Researcher: The target is CRISPR-associated endoribonuclease Cas2: MNLIEPINKVFYIAVYDITNPKKLPKVLKTFRKYMNWVQNSAFEGYLTAKQYQSLKEKLSAIINKEKDSIIFYYAEEQKHIGKKIIGTEKNEITQFF

The starting nanobody, numbered sequentially along its chain, is: QVQLVESGGGLVQAGGSLRLSCAVSGRTFLFPSMGWFRQAPGKEREFVAGIDMIGGTTYVADSAKGRFTISRDNAKNSVYLQMDSLKPEDTALYYCAASRIIVIRGSLRESEIDYWGQGTQVTVSS

The predicted pose of the binder on its target:
């Protein structure tokens, strides 16, 4: 049917701006269960549709939708997103290659 | 060559119903966000309804809540807007919209839209 079903996972980049600093630790803990930390206010990783929906529901229960922002960018594969780093890469996994 | 093709607009009397359709052509993958905006003469284009094509969650603007329902058919790469209990103030050019992002806010802003349809006219007579 559609091409997304055969792949099972889609690559996401999530960025956020959480107004209430008291909520930030729970937002970060929730993100870390599903995605890889890239740098302050940014996560990335492959998610199934089920994982994506679960993450979105948990984040929606934590944030103030009137004041906070969470945006997901979506691509079929990580390689379809160009990435250029200026300065220090803060994702330690990449730094150990 | 992505194209969004709307259909289903027309003239209807107040209290009536219309169903708008939007099909995506030139792309085999789903956009994660799709929805409808409208523009009445002399007014800014405004969000009407949106749907998370992956998760199925829908969002409807306050002016249309309880009257309009957005739905999807991922097999046809299509979205639909069922408009019931139409009012003269619903008269507008209705645009299908697609985005490569998802925002938890639910509604989409014009700056977040990547592709627009040509629009289909809805006219509600009193």
């Amino acid at each position: 049917m559609n091409l997304i079903e055969p792949i099972n996972k889609v690559f996401y980049i999530a960025v956020y701006d959480i107004t209430n600093p008291k909520k930030l630790p729970k937002v970060l803990k929730t993100f870390r269960k599903y995605m890889n930390w890239v740098q302050n206010s940014a996560f990335e990783g492959y998610l199934t549709a089920k994982q994506y929906q679960s993450l979105k529901e948990k984040l929606s229960a934590i944030i103030n939708k009137e004041k906070d922002s969470i945006i997901f960018y979506y691509a079929e594969e990580q390689k379809h997103i160009g990435k250029k780093i200026i300065g220090t890469e803060k994702n330690e996994i990449t730094q150990f290659f | 060559q992505v194209q969004l093709v709307e259909s289903g607009g027309g003239l209807v009397q107040a209290g009536g119903s219309l169903r708008l359709s939007c099909a995506v052509s030139g792309r085999t993958f789903l956009f994660p966000s799709m929805g409808w905006f409208r523009q009445a003469p002399g007014k800014e284009r405004e969000f009407v309804a949106g749907i998370d094509m992956i998760g199925g969650t829908t969002y409807v603007a306050d002016s249309a809540k309880g009257r309009f329902t957005i739905s999807r058919d991922n097999a046809k790469n299509s979205v639909y807007l069922q408009m019931d209990s139409l009012k003269p103030e619903d008269t507008a050019l209705y645009y299908c919209a697609a985005s490569r992002i998802i925002v938890i806010r639910g509604s989409l802003r014009e700056s977040e839209i990547d592709y627009w349809g040509q629009g289909t006219q809805v006219t509600v007579s009193s």

Modeller: All structures and binding effects discussed here are computed rather than measured.

Researcher: For the binder variant with T28V in CDR1 and R100V in CDR3, which way does binding move?

Modeller: Downward: predicted binding deteriorates. Neither design has a reliable placement on Cas2, so contacts cannot explain why. The starting sequence remains the template, the design that receives the next mutations.

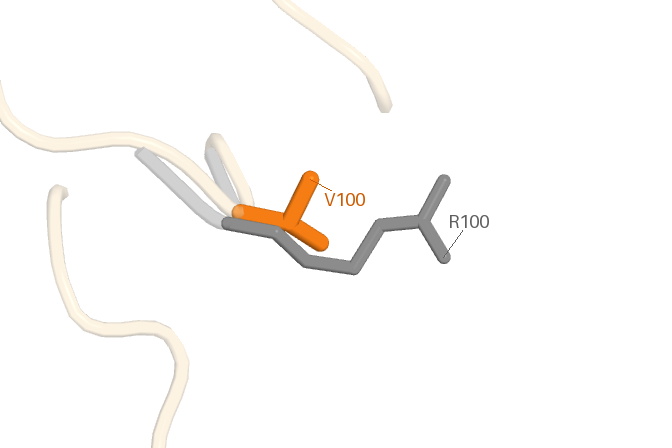
R100V, with the old side chain gray and the new one orange; target residues, blue in close-ups, are too distant to appear here. These views use one predicted model apiece and draw its polar contacts as dashes; the description keeps to bonds found in a majority of the models.

Researcher: Do F29N in CDR1 and V103T in CDR3 tighten or loosen the modelled complex?

Modeller: Neither; it is about the same. Both mutations make hydrophobic positions more polar, but the binder's placement stays uncertain, and neither is kept.

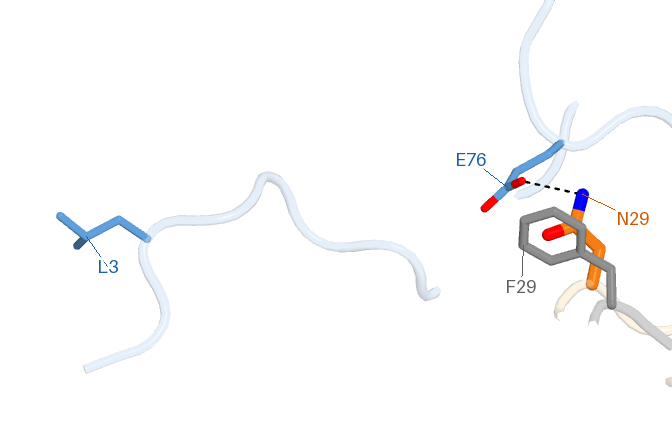
F29N with target residues L3 and E76.

Researcher: Tell me whether Y59F in CDR2 affects binding.

Modeller: It doesn't appear to in the predictions. Removing the ring's hydroxyl leaves the binding geometry unresolved, and the template stands.

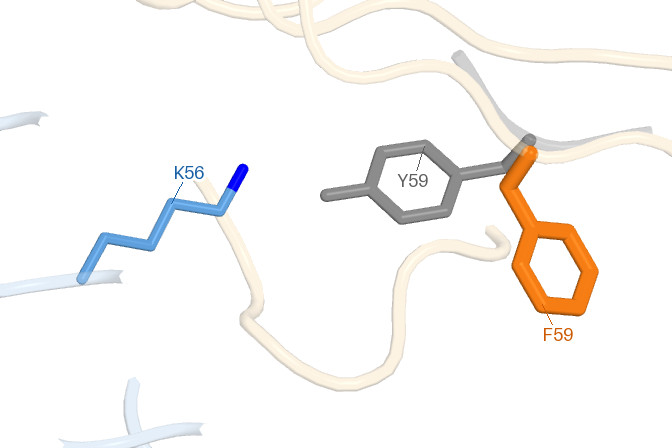
Y59F with target residue K56.

Researcher: Is the variant with G55L in CDR2, plus I101A and I104V in CDR3, a gain, a loss or neutral?

Modeller: A predicted loss. It adds bulk to one loop and trims two hydrophobic side chains in the other, but there are no trustworthy contacts to interpret. The mutations are dropped.

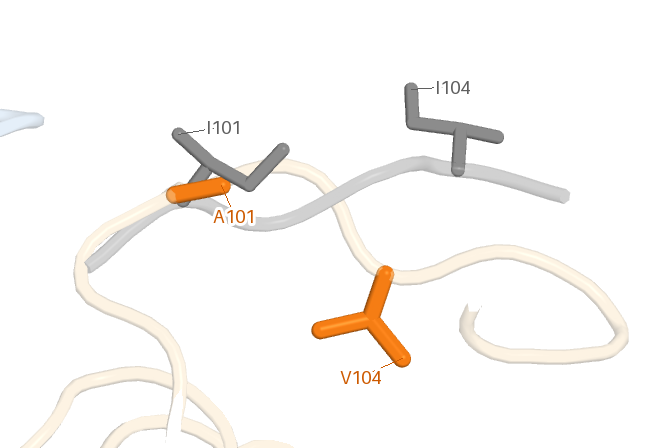
I104V and I101A, with the old binder laid onto the new pose and no target residue near enough to draw.

Researcher: In which direction does G55D alone move binding?

Modeller: Upward: predicted binding improves, and the binder now takes a well-defined position. D55 lies against target Y52 and Q53 and forms a salt bridge with target K56, all on a helix. Glycine has no side chain to offer, and the earlier leucine has no charge, so pairing a carboxylate with this lysine plausibly anchors CDR2. G55D enters the template.

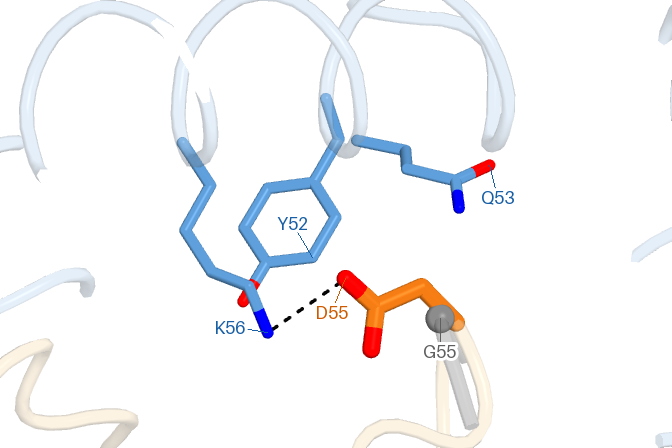
G55D with target residues Y52, Q53 and K56.

Researcher: Do P32A, M53F and D55T together tighten or loosen the complex?

Modeller: They loosen the modelled complex greatly, and its geometry becomes uncertain. In the template, P32 in CDR1 rests on target Y74, M53 has no consistent partner, and D55 pairs with target K56. Threonine cannot preserve that salt bridge, a likely cost, although the other two mutations may contribute. None is kept.

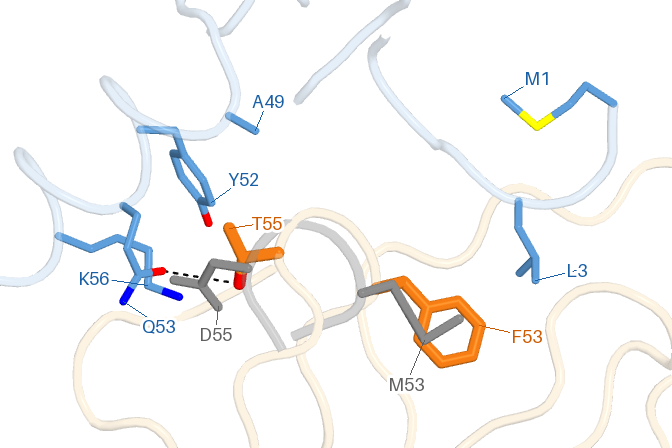
D55T and M53F with target residues including A49, Y52, Q53 and K56.

Researcher: Tell me whether I54V with Y59P, both in CDR2, affects binding.

Modeller: The pair makes little predicted difference. Valine, one carbon smaller, keeps isoleucine's contacts with target A49, Y52 and Y74, while proline gives up only a glancing touch on target K56. Elsewhere, binder L30 gains packing against target L3, and binder I102 loses its packing against target F72. The template does not change.

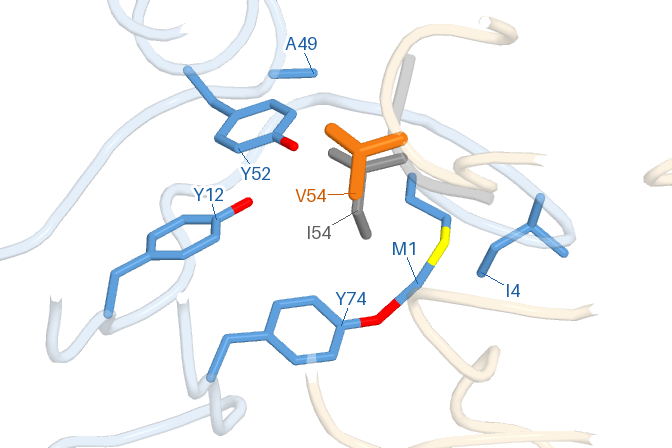
I54V with target residues including A49, Y52 and Y74.

Researcher: How would you label binder mutations D52Y and I101F together: gain, loss or neutral?

Modeller: A large predicted loss, with no dependable placement. The template's D52, in CDR2, packs against and hydrogen-bonds to target Y52 and makes a second salt bridge to target K56. Binder I101 sits on target strand residues I71 and Y73. Losing the charge or crowding either site with a ring could be responsible. Both mutations are discarded.

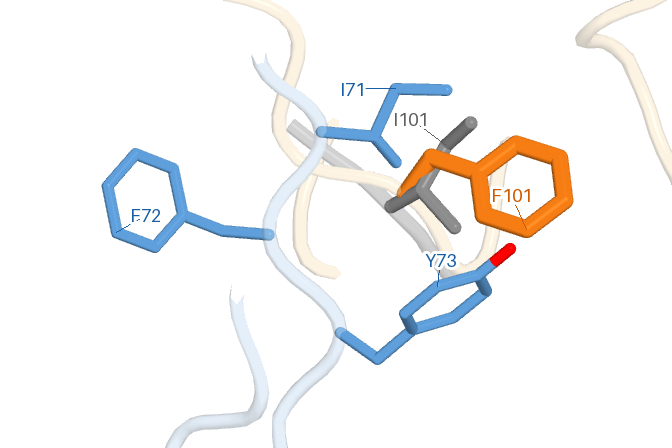
I101F with target residues I71, F72 and Y73.

Researcher: Which way does binding go with L30F and P32W in CDR1, plus D52V?

Modeller: Sharply downward in the prediction, and the binder has no settled position. Beforehand, L30 only grazes target I4 and Y74, and P32 rests against that same tyrosine. Larger rings may fit poorly there, while valine, like tyrosine before it, removes the binder's D52 salt bridge to target K56. These effects cannot be separated, and the template stays.

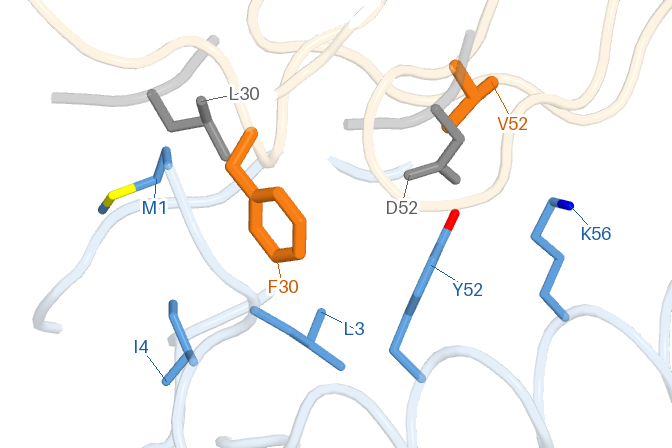
D52V and L30F with target residues including I4, Y52 and K56.

Researcher: Do I102L and G106S, both in CDR3, tighten or loosen the complex?

Modeller: They tighten the modelled complex greatly. L102 keeps the contact with target Y52 and the backbone hydrogen bond to target F72, though it stops packing against F72. Where G106 has no stable partner, S106 forms a backbone-to-backbone hydrogen bond with target loop residue K65. Since that bond does not use the hydroxyl, serine may help by restricting the loop's flexibility.

Binder I104 also reaches target K65, binder D55 shifts its packing from target Y52 to K56, and framework D62 comes near the like-charged target E66. Neither mutation can take sole credit, and both join G55D in the template.

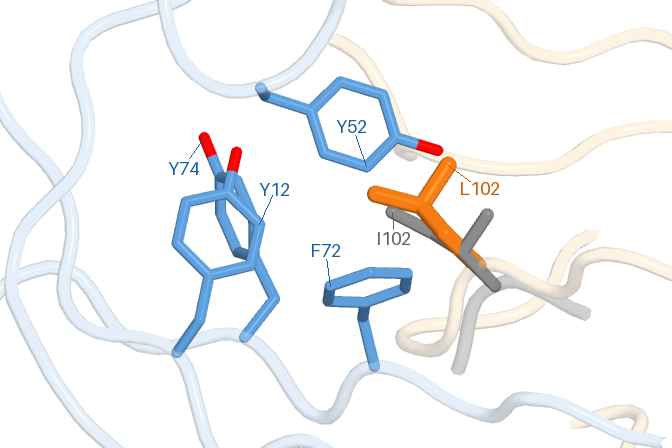
I102L with target residues Y12, Y52, F72 and Y74.

Researcher: Tell me whether the reversal L102I, combined with R105N, affects binding.

Modeller: It seems to: predicted binding weakens severely. Position 102 keeps its partners, but binder R105's hydrogen bond and packing with target S69 give way to an asparagine that bonds to target S60 and leans on K65. Among other shifts, binder I104 loses target I63, and D55's packing returns from target K56 to Y52. Isoleucine's branching near the backbone, the shorter residue at 105, or both may seat CDR3 less well. L102 and R105 stay.

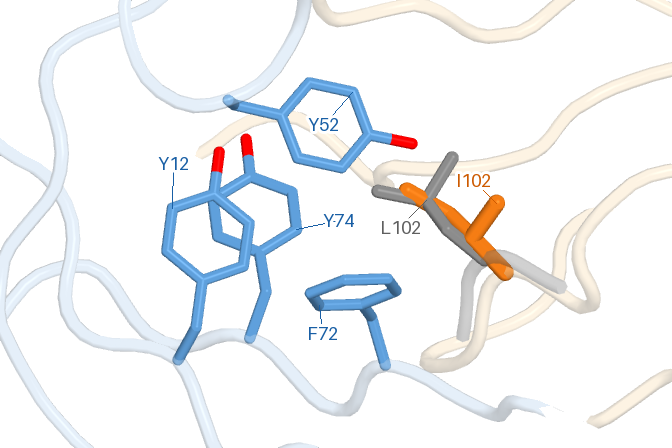
L102I with target residues Y12, Y52, F72 and Y74.

Researcher: Is F31T and M34P in CDR1, with S111E in CDR3, a gain, a loss or neutral?

Modeller: A predicted gain. F31 has no lasting contact, whereas T31 packs against target N2. Positions 34 and 111 make no steady contact before or after, so any contribution from them is probably indirect. Binder L30 and L102 both gain packing against target Y74, suggesting that the loops settle more snugly around that ring. All three mutations are carried forward as a set.

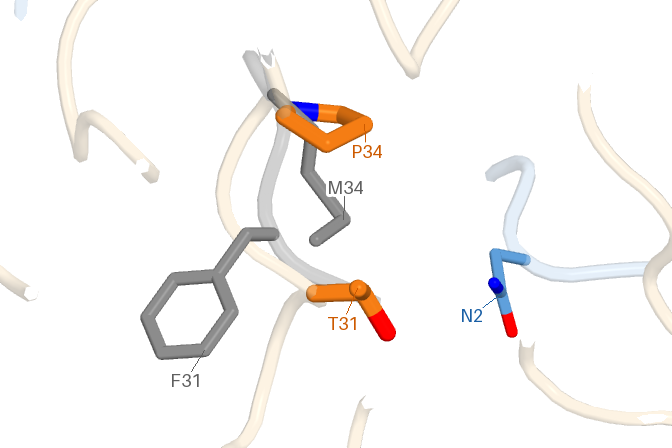
F31T and M34P with target residue N2.

Researcher: For the D55G, I101T and V103D variant, what is the direction of any change?

Modeller: Steeply downward: predicted binding deteriorates and the placement becomes unreliable. Glycine removes a salt bridge to target K56, and threonine offers less hydrophobic surface to target I71 and Y73. Aspartate puts a charge where V103 lightly brushes target K56, I70 and I71. The result agrees with the earlier benefit of G55D, but all three may matter, and none is adopted.

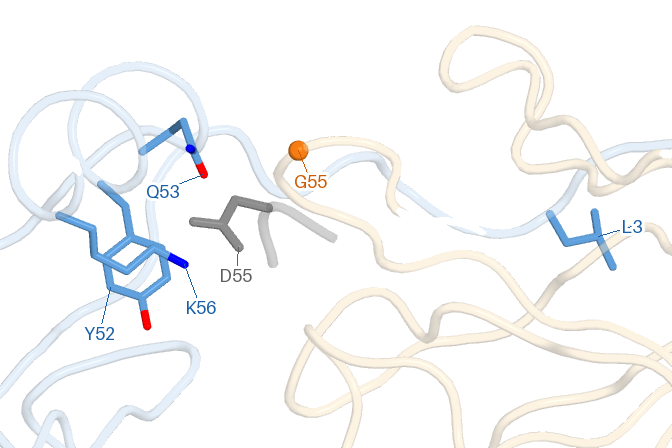
D55G with target residues L3, Y52, Q53 and K56.

Researcher: Does F29L with L102M tighten or loosen the complex?

Modeller: The pair loosens the modelled complex greatly. Binder F29 lies against target E76, while the smaller leucine only skims E76 and H80. M102 retains leucine's packing with target Y52 and Y74 and its backbone bond to F72. Reduced CDR1 packing or methionine's greater flexibility could be the cost, though the contacts change little for so large an effect. The template is retained.

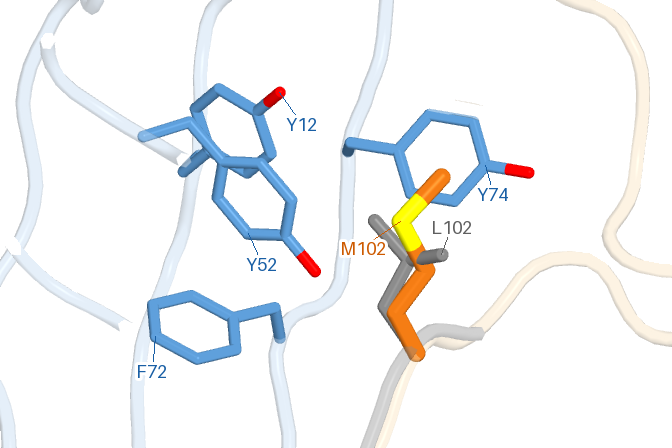
L102M with target residues Y12, Y52, F72 and Y74.

Researcher: Tell me whether I101L with L102Y affects binding.

Modeller: It seems to: computed binding is far weaker. Position 101 still meets target I71 and Y73, and position 102 still meets target Y52 and Y74 and bonds to F72. Binder F29 even adds contacts with target V10, Y74 and A75. The contacts therefore don't explain the loss; exact side-chain shape may matter along this strand. Neither mutation is kept.

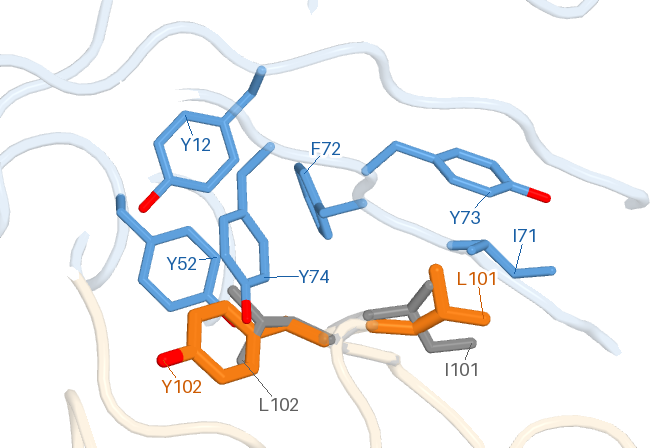
L102Y and I101L with target residues Y12, Y52, I71, F72, Y73 and Y74.

Researcher: Label the CDR3 variant R100I, V103E and I104Y as gain, loss or neutral.

Modeller: A large predicted loss, leaving no clear binding geometry. In the template, R100 just brushes target Y74 and V103 also makes only light contact. I104, however, nestles among target K56, L59, S60, I63, K65, I70 and F72, with a backbone hydrogen bond to I70. Tyrosine may be too large and polar for that largely hydrophobic pocket between helix and strand, although its effect is not isolated. The template stands.

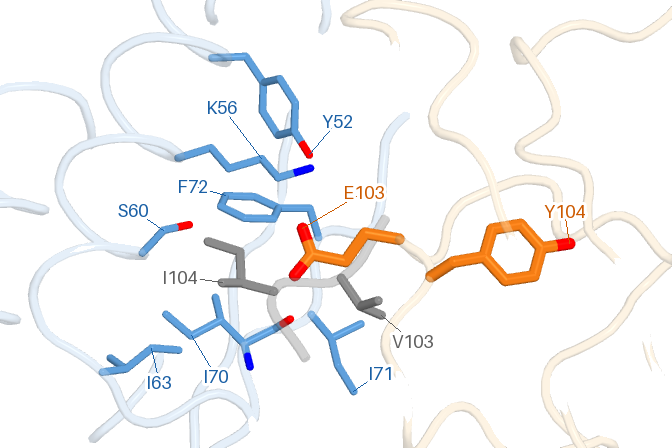
I104Y and V103E, laid onto the earlier design's pose, with target residues including K56, S60, I63, I70 and F72.

Researcher: Which way do T31R, R100P and I101K move binding?

Modeller: Far downward, by prediction. Position 31 trades packing against target N2 for a backbone hydrogen bond with target Y74, which P100 grazes much as arginine does. K101 still lies on target I71 and Y73, but brings a charge to a surface that probably prefers a hydrophobic partner. Binder F29 and V103 gain packing with target H80 and I71 respectively, while binder D55 and I104 lose theirs with target K56 and K65. No single cause is established, and the variant is set aside.

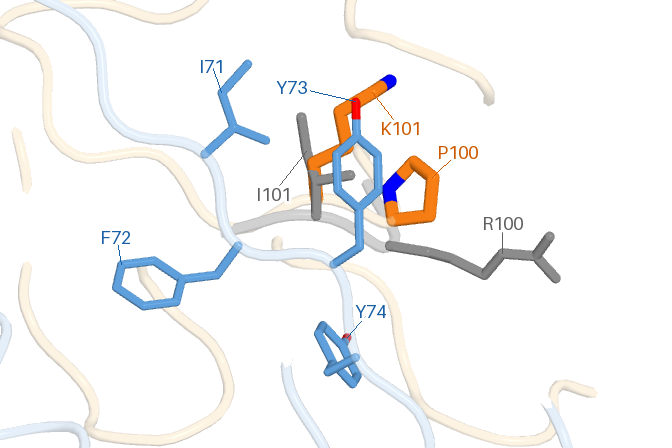
I101K and R100P with target residues I71, F72, Y73 and Y74.

Researcher: Which design is best overall?

Modeller: The template carrying F31T, M34P, G55D, I102L, G106S and S111E. It has a confidently modelled interface and is predicted to bind far better than the start: QVQLVESGGGLVQAGGSLRLSCAVSGRTFLTPSPGWFRQAPGKEREFVAGIDMIDGTTYVADSAKGRFTISRDNAKNSVYLQMDSLKPEDTALYYCAASRILVIRSSLREEEIDYWGQGTQVTVSS

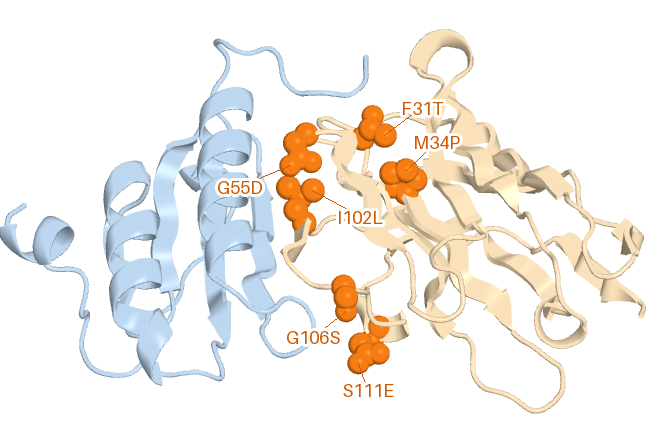
The whole final complex, with Cas2 pale blue, the binder pale orange and the side chains that differ from the start as orange spheres.

Researcher: What does this target want from a binder?

Modeller: The predictions favor an acidic CDR2, with D52 and D55 both pairing with target K56. G55D is the only mutation shown to help on its own. Between them, position 54 suits an aliphatic side chain, isoleucine or valine, against target A49 and Y52.

In CDR3, they favor backbone hydrogen bonds from L102, I104 and S106 to target F72, I70 and K65 respectively. Hydrophobic side chains complete the fit: I101 on the strand, L102 against target Y52 and Y74, and I104 in the pocket. Beside them, R105 hydrogen-bonds to target S69. CDR1 adds packing through aromatic F29, aliphatic L30 and small T31.

The predictions argue against removing either CDR2 aspartate, making position 101 polar or charged, or placing aromatic rings at 101, 102 or 104. Those warnings come from combined mutations, so each is tentative. Even conservative swaps around 101 and 102 deserve caution, since a variant can keep the same contact partners there and still be predicted to bind far more weakly.